Designing a minibinder for a CT398-like coiled coil hairpin

An arginine stands out at this site, meeting both a leucine and a glutamate of the starting binder. It lies among other arginines on the helices of the target, a CT398-like coiled coil hairpin domain-containing protein from Micrococcaceae.

Target sequence: MVTATREHQELLLEIQDLISSVAQWRREHDAVATAERVRQARADAIQARAERDDELRQLDVLNRSVADLENAIAELATDIDVKEEQLLAGVEPRSEADRLARMLDILRERRSTLEETLVDTAEEREEKRADAQAAERVLSAAVAENQAAQVYVRDTRASLVERTNAAEAQRQEASAKLAPELLELFEKLVAEHGVGVARLDNDTCTATGLPLNPQELEHIRALGEEELAFCPQTGIILVRERGA

Starting minibinder, 72 residues: MTKKEQLEAILKQLHAKIDEYVDQNIKENDEKIEKMLIAQELVHEGSDALEDGAPDEKIQDIIDRIKAHLKS

A model of the two together, with the target as the first chain:
């Protein structure tokens, strides 16, 4: 028959609390890298990069349009200059001079139209350039938040490891105070059930949340202080309240 | 070593790689941003596979992709 002082029964409860904390901290350690903050930060960075790239593609189209318009205007300017010199020289027959004048009118109207289009397109390009710069700032902020989220993951995992290691050392120290047969029984119950000890809180086993019947309670309350009580449903050790 | 244990081991290496990315200034380097985002997705896939008890074939696929990422 395994017995334990009241002090050692309370020590088992402390050891069980350490076991439960370590199990919780290991779950938290494994889960933090996939937390909502990390998922959202990744999604935001992907979206911001896609939006920046799209603004840059639109800017490239406008840059090409501006270049094409500038080239077309330069070609017209050359053609106009040649025909103006021909007309100014005054050696052409009247019918040819009239034809040149009409052609010049057409070319000048075309140049004026292209110049108006260039002004509008260049304004659109400058607006798009500002949009691309704004998208770049959004991306930079999203990446910074993504890095901050990962710093949080690293620091949180390191803190959980530190707490786990300290609790395991405390468990080893506390376990060394127990009689070998008591520790062996407790560890067997922990291996079988995940929990080796719980309180009897009034009529309820704190591990199951279920009440004991009056006959079970009467039996347990009749035990000597150093006699171990056991949960009828699980077989784990029950620590009674003093004077109960 | 089980496939689950192999995945756990390679995820430890991937977390260390992410720590390297965090210590770098990546915000003005598209290639480094891409590597960080890929590593984060692989951590997510690996963690879900462990939690859900995925088949060995799926776990091996994730391991192979993590190995490829670590070599890049």
């Amino acid at each position: 028959m395994v017995t334990a002082t009241r002090e050692h029964q309370e020590l088992l409860l402390e050891i069980q609390d350490l076991i439960s904390s370590v199990a919780q901290w290991r779950r938290e350690h494994d889960a933090v890298a996939t937390a909502e903050r990390v998922r959202q930060a990744r999604a935001d960075a992907i979206q911001a990069r896609a939006e920046r790239d799209d603004e840059l593609r639109q800017l490239d189209v406008l840059n090409r349009s501006v270049a094409d318009l500038e080239n077309a205007i330069a070609e017209l300017a050359t053609d106009i200059d040649v025909k103006e010199e021909q007309l100014l020289a005054g050696v052409e027959p009247r019918s040819e001079a009239d034809r040149l004048a009409r052609m010049l009118d057409i070319l000048r109207e075309r140049r004026s139209t292209l110049e108006e289009t260039l002004v509008d397109t260049a304004e659109e390009r400058e607006e798009k350039r500002a949009d691309a710069q704004a998208a770049e700032r959004v991306l930079s902020a999203a990446v910074a938040e993504n890095q901050a989220a990962q710093v949080y993951v690293r620091d949180t995992r390191a803190s959980l490891v530190e707490r786990t290691n300290a609790a395991e050392a405390q468990r080893q120290e506390a376990s060394a105070k127990l009689a070998p047969e008591l520790l062996e029984l407790f560890e067997k119950l922990v291996a079988e059930h995940g929990v080796g000890v719980a309180r009897l809180d009034n009529d309820t086993c704190t591990a199951t949340g279920l009440p004991l019947n009056p006959q079970e309670l009467e039996h347990i309350r009749a035990l000597g202080e150093e006699e171990l009580a056991f949960c009828p449903q699980t077989g784990i050790i029950l620590v009674r309240e003093r004077g109960a | 070593m089980t496939k689950k244990e192999q995945l756990e081991a390679i995820l430890k290496q991937l977390h260390a790689k992410i720590d390297e990315y965090v210590d770098q200034n990546i915000k003005e380097n598209d290639e480094k941003i891409e590597k960080m985002l890929i590593a984060q997705e692989l951590v997510h896939e690996g963690s879900d596979a462990l939690e859900d008890g995925a088949p060995d074939e799926k776990i091996q696929d994730i391991i192979d992709r993590i190995k490829a990422h670590l070599k890049s």

That arginine is the target's Arg42. The binder's second helix runs past it and forms salt bridges with target Arg42, Arg49 and Arg52, while the first helix lies along target Gln147, Gln150, Arg154 and Arg157. Computation, not experiment, supplies every structure here and decides whether binding rises, falls or holds.

Q: What does I33M, in the binder's second helix, do to the starting design?

A: The modelled interface improves. Ile33 rests against target Val143, whereas Met33 also reaches Arg49 and Leu139, probably because its chain is longer and more flexible. Binder Gln40 also gains contact with target Arg42. This variant becomes the working design.

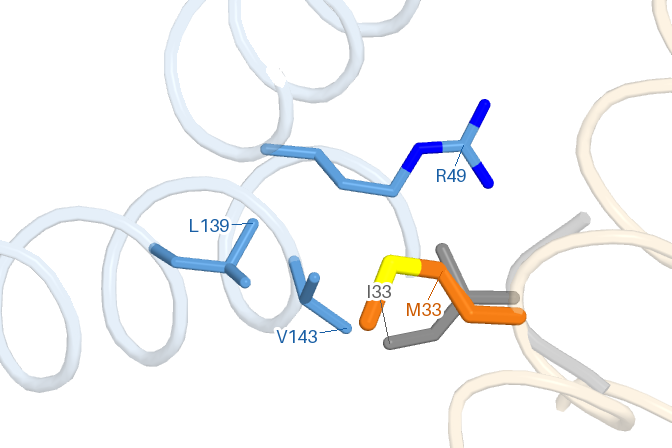
I33M beside target Arg49, Leu139 and Val143, with the old side chain gray, the new one orange and target residues blue. The close-ups each come from a single predicted structure, whose polar contacts are dashed; the discussion ignores those that don't recur across predictions.

Q: How does K58E, in the third helix, fare?

A: It brings a large predicted loss and is dropped. Lys58 has no steady contact with the target, yet the variant cannot be placed reliably. The contacts do not explain this.

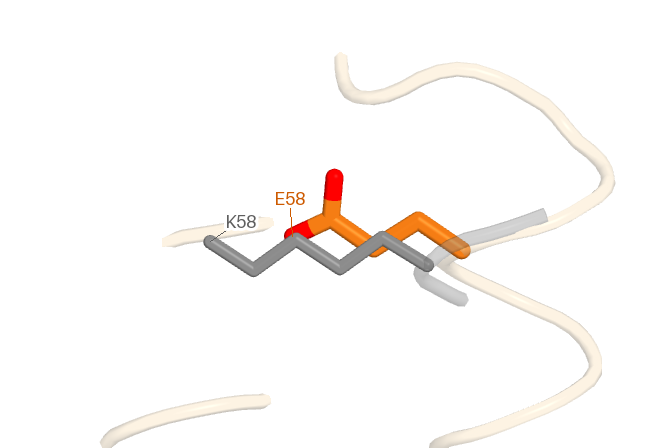
K58E, with no target residue near enough to draw.

Q: What follows from combining D23W, E34Y and H44L?

A: The modelled interface deteriorates sharply, leaving no dependable pose, so the working design stands. Binder Asp23 and Glu34 form salt bridges with target Arg154 and Arg49, and binder His44 hydrogen-bonds to the backbone of target Ala33. Removing these polar partners may be the cost, but no single replacement can be blamed.

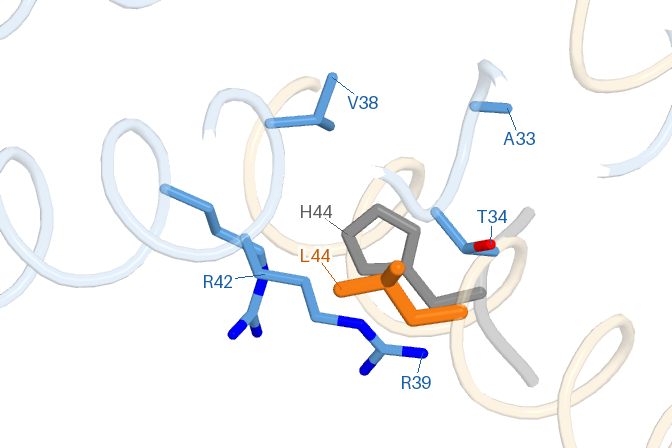
H44L with target Ala33, Thr34, Val38, Arg39 and Arg42.

Q: What about Y21N, E28T and E41Q together?

A: A large predicted loss rules them out, and the binder's position becomes uncertain. In the working design, Tyr21 only grazes target Gln147 and loop residue Glu28 has no lasting contact, while Glu41 pairs with target Arg42. Neutralizing that salt bridge is a plausible cause, though it is not tested alone.

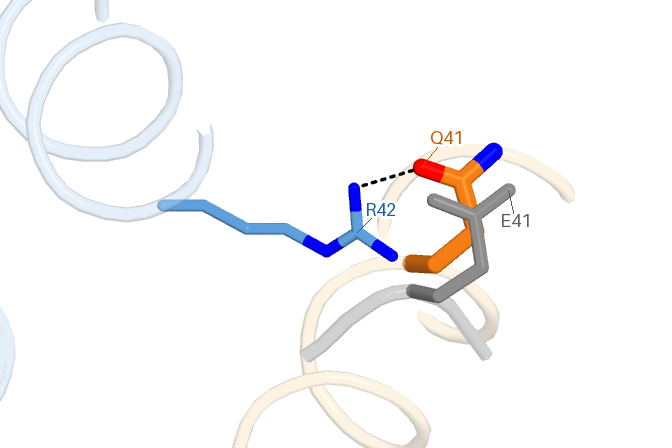
E41Q with target Arg42.

Q: Does K17R, in the first helix, make a difference?

A: Yes, the modelled interface deteriorates greatly, and Lys17 stays. The charge is preserved and the lysine has no steady target partner, so contacts cannot account for the lack of a reliable pose.

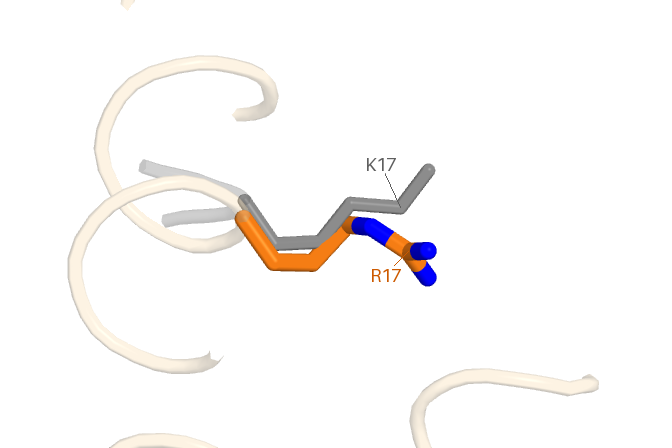
K17R, with no target residue within drawing range.

Q: How do V22I, K27P and E28G affect the design?

A: They give a predicted gain, and all are carried forward. In the first helix, Ile22 keeps valine's contact with target Gln150 and adds Val151, a natural partner for an extra methyl group. In the binder's loop, Pro27 gives up lysine's faint touch on target Ser140, position 28 remains unengaged, and Ile26 leaves target Val143. The credit belongs to the set.

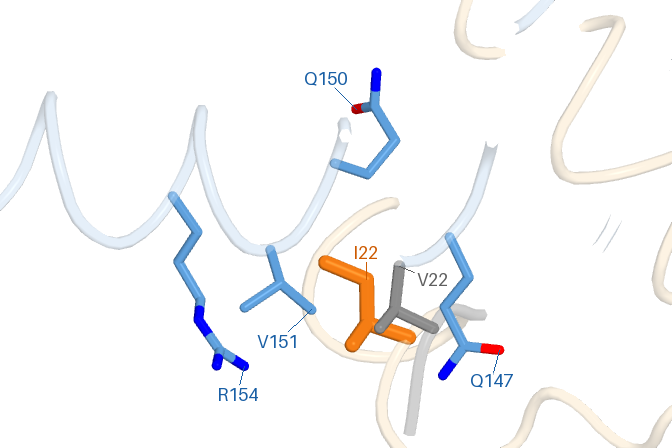
V22I with target Gln147, Gln150, Val151 and Arg154.

Q: What happens when I22V and M33I restore the starting residues?

A: Predicted binding is about level, and the working design keeps Ile22 and Met33. Val22 lets go of target Val151, and Ile33 of target Arg49 and Leu139. Those contacts seem dispensable here, which suggests that the loop replacements contribute to the preceding gain.

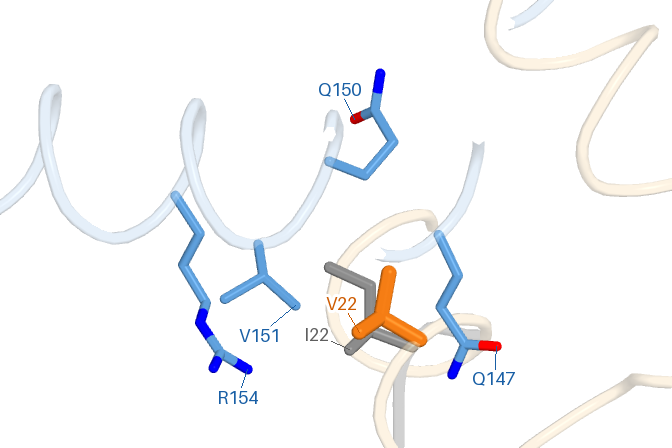
I22V with target Gln147, Gln150, Val151 and Arg154.

Q: What is the effect of I18H, in the first helix?

A: The result is a predicted loss, so Ile18 remains. Both side chains lie against target Gln150, but contacts shift elsewhere. Binder Asp19 and Ile22 gain interactions with target Arg154, and binder Gln24 with target Gln147. Meanwhile binder His15, Leu37 and His44 lose theirs with target Arg157, Ile46 and Ala33, respectively. The more polar ring may seat the whole binder differently.

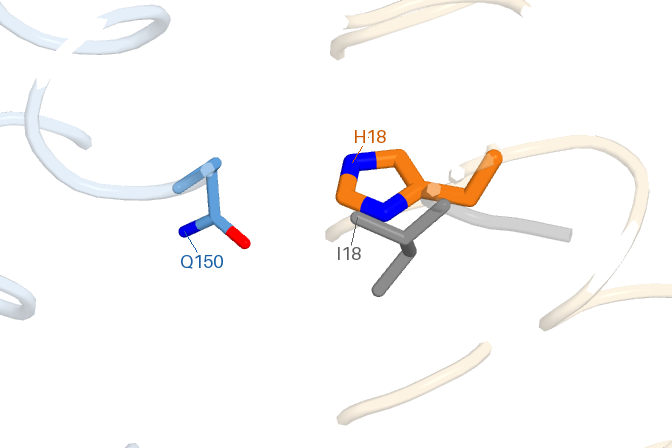
I18H with target Gln150.

Q: Where does pairing K12D with H44F lead?

A: The modelled interface improves, and both join the working design. In the second helix, Phe44 gives up histidine's hydrogen bond to target Ala33, keeps Thr34 and Arg39, and adds Val38 and Arg42. Its nonpolar ring plausibly suits the valine and the arginines' hydrocarbon stems. Binder Asp12 brushes target Arg157, where lysine has no steady contact, and binder Asp30 now sits near the like-charged target Asp53.

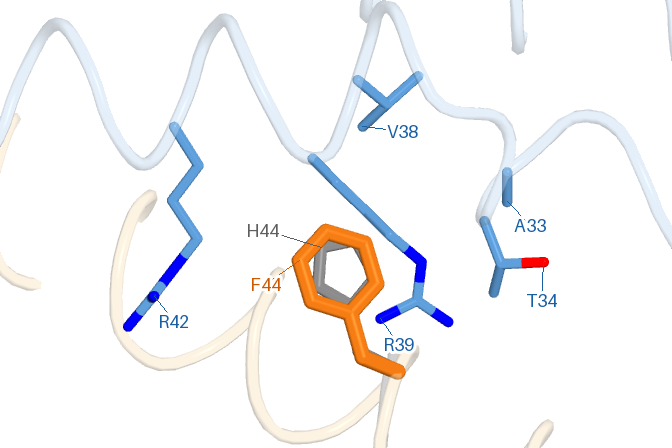
H44F with target Ala33, Thr34, Val38, Arg39 and Arg42.

Q: How does L37F, in the second helix, compare?

A: The prediction hardly moves, and Leu37 is retained. Phe37 keeps the backbone hydrogen bond to target Arg42 and the contact with Ile46, but trades packing against Arg42 for Ala45 and Arg49. Binder Met33 loses those same partners, so the ring appears merely to take over its neighbour's surface.

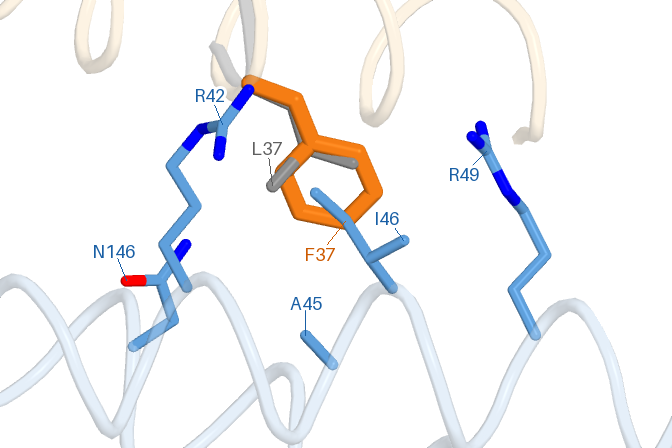
L37F with target Arg42, Ala45, Ile46, Arg49 and Asn146.

Q: What comes of D19Y, D23R and F44K?

A: The predicted loss is large, no trustworthy pose emerges, and the variant is discarded. In the working design, Asp19 lies against target Arg154, Asp23 no longer has a steady partner, and Phe44 covers the patch around target Val38. Removing acids and adding positive charges near so many arginines probably causes repulsion, and losing the ring may compound it.

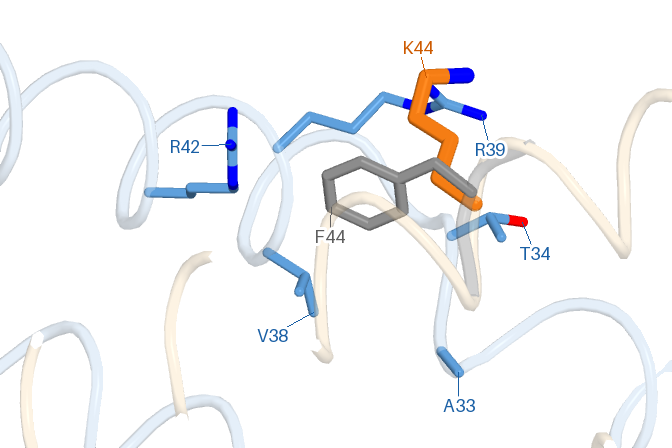
F44K laid onto the working design's pose, with target Ala33, Thr34, Val38, Arg39 and Arg42.

Q: And I22Y with D30Q and M33E?

A: The modelled interface deteriorates, so none is kept. Tyr22 hydrogen-bonds to target Arg154 but loses Gln147 and Gln150. Gln30 leans on target Arg49 in place of aspartate's salt bridge to Arg52. Glu33 retains only target Val143 from methionine's patch, and binder Glu34 loses its bridge to target Arg49. Reduced packing and lost charge pairs may both contribute.

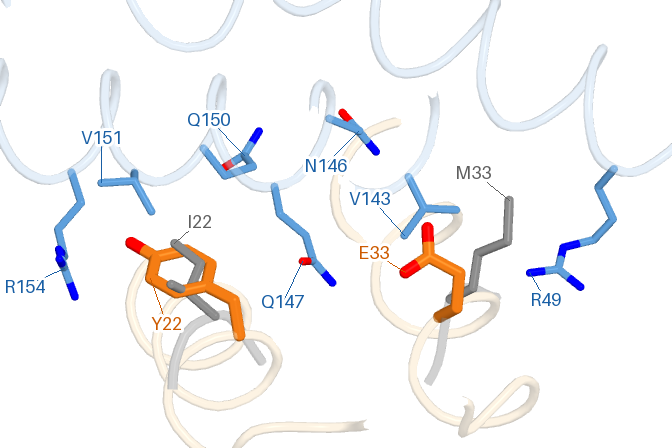
I22Y and M33E with target residues including Arg49, Val143, Gln150, Val151 and Arg154.

Q: What does D23Q do alone?

A: Predicted binding is essentially unchanged, and Asp23 stays. Neither residue holds a steady target contact from this first-helix position, so the starting salt bridge to target Arg154 seems unnecessary in the working design.

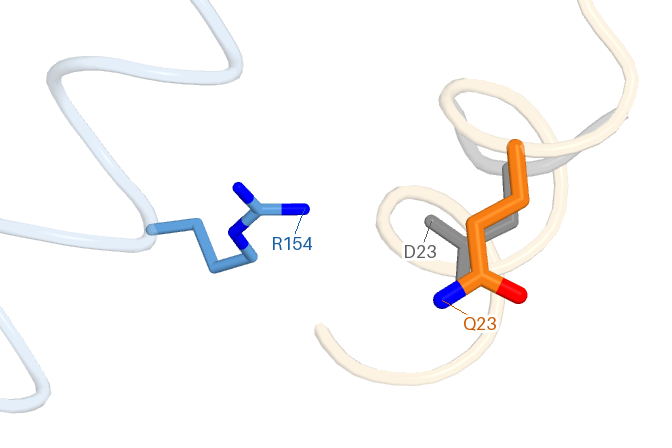
D23Q with target Arg154.

Q: How does a variant with D12K, L37F and D52E fare?

A: There is no clear predicted gain or loss, and it is not adopted. Lys12 drops the light touch on target Arg157, Phe37 again takes target Ala45 from binder Met33, and binder position 52 stays out of contact. Tolerance of Lys12 suggests, without isolating it, that H44F matters more than K12D in their shared gain.

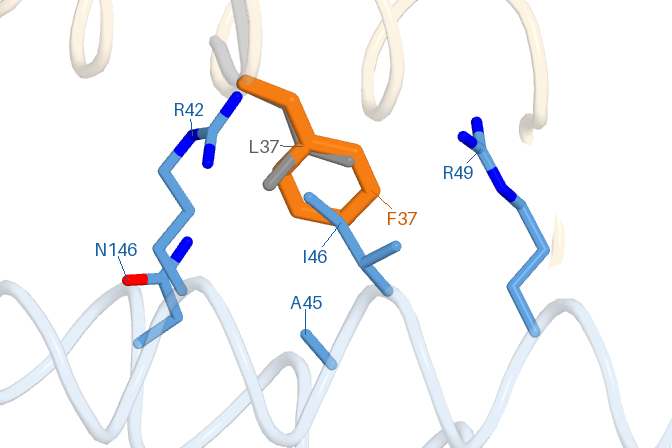
L37F with target Arg42, Ala45, Ile46, Arg49 and Asn146.

Q: What results from I18D plus D30K?

A: The modelled interface deteriorates severely, with no reliable placement, and both are rejected. Asp18 puts a charge where isoleucine rests on target Gln150, while Lys30 puts a positive group where aspartate pairs with target Arg52. Either could be responsible.

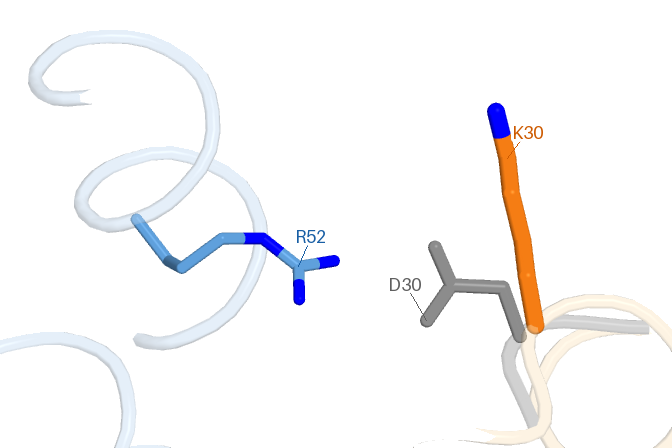
D30K laid onto the working design's pose, with target Arg52.

Q: Does N25G, in the loop after the first helix, change anything?

A: The prediction stays about even, so Asn25 remains. Asparagine only skims target Gln147, whereas Gly25 makes a backbone hydrogen bond to it, and binder Ile26 settles against target Ala144 and Gln147. Added contacts evidently do not guarantee a predicted gain.

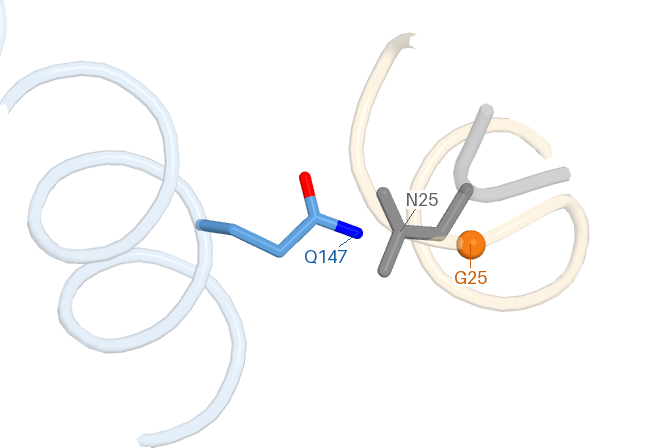
N25G with target Gln147.

The best design overall carries K12D, V22I, K27P, E28G, I33M and H44F. It shows a large predicted gain over the start, and its interface is modelled with confidence.

Final sequence: MTKKEQLEAILDQLHAKIDEYIDQNIPGNDEKMEKMLIAQELVFEGSDALEDGAPDEKIQDIIDRIKAHLKS

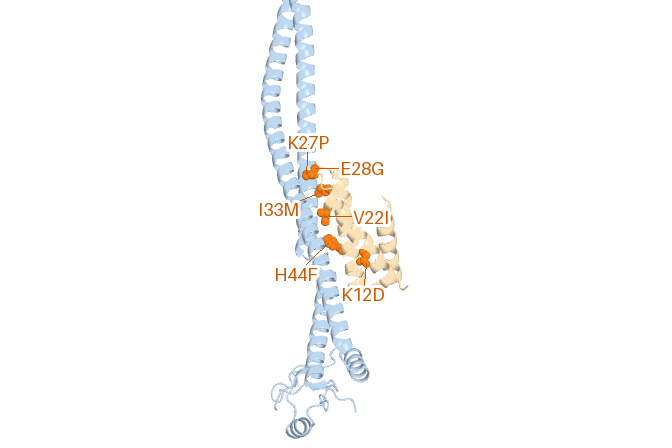
The final complex, with the target pale blue, the binder pale orange and side chains that differ from the start as orange spheres.

The predictions favor a binder that meets this target's arginines with acids and fills the surface between them with nonpolar side chains. On the second helix, Asp30, Glu34, Glu41 and Asp48 pair with target Arg52, Arg49, Arg42 and Arg39, respectively, and Gln40 hydrogen-bonds to target Asn146. Binder Phe44 covers the patch around target Val38, with methionine or isoleucine suiting binder position 33 and leucine or phenylalanine position 37. On the first helix, Ile18 and isoleucine or valine at 22 lie against target Gln150, and the following loop appears well served by Pro27 and Gly28.

The predictions disfavor histidine at binder position 18, along with combinations that remove the acids at 30, 34 or 41 or point positive charges at the arginines. They also favor keeping binder Lys17 and Lys58, although neither has a steady contact with the target.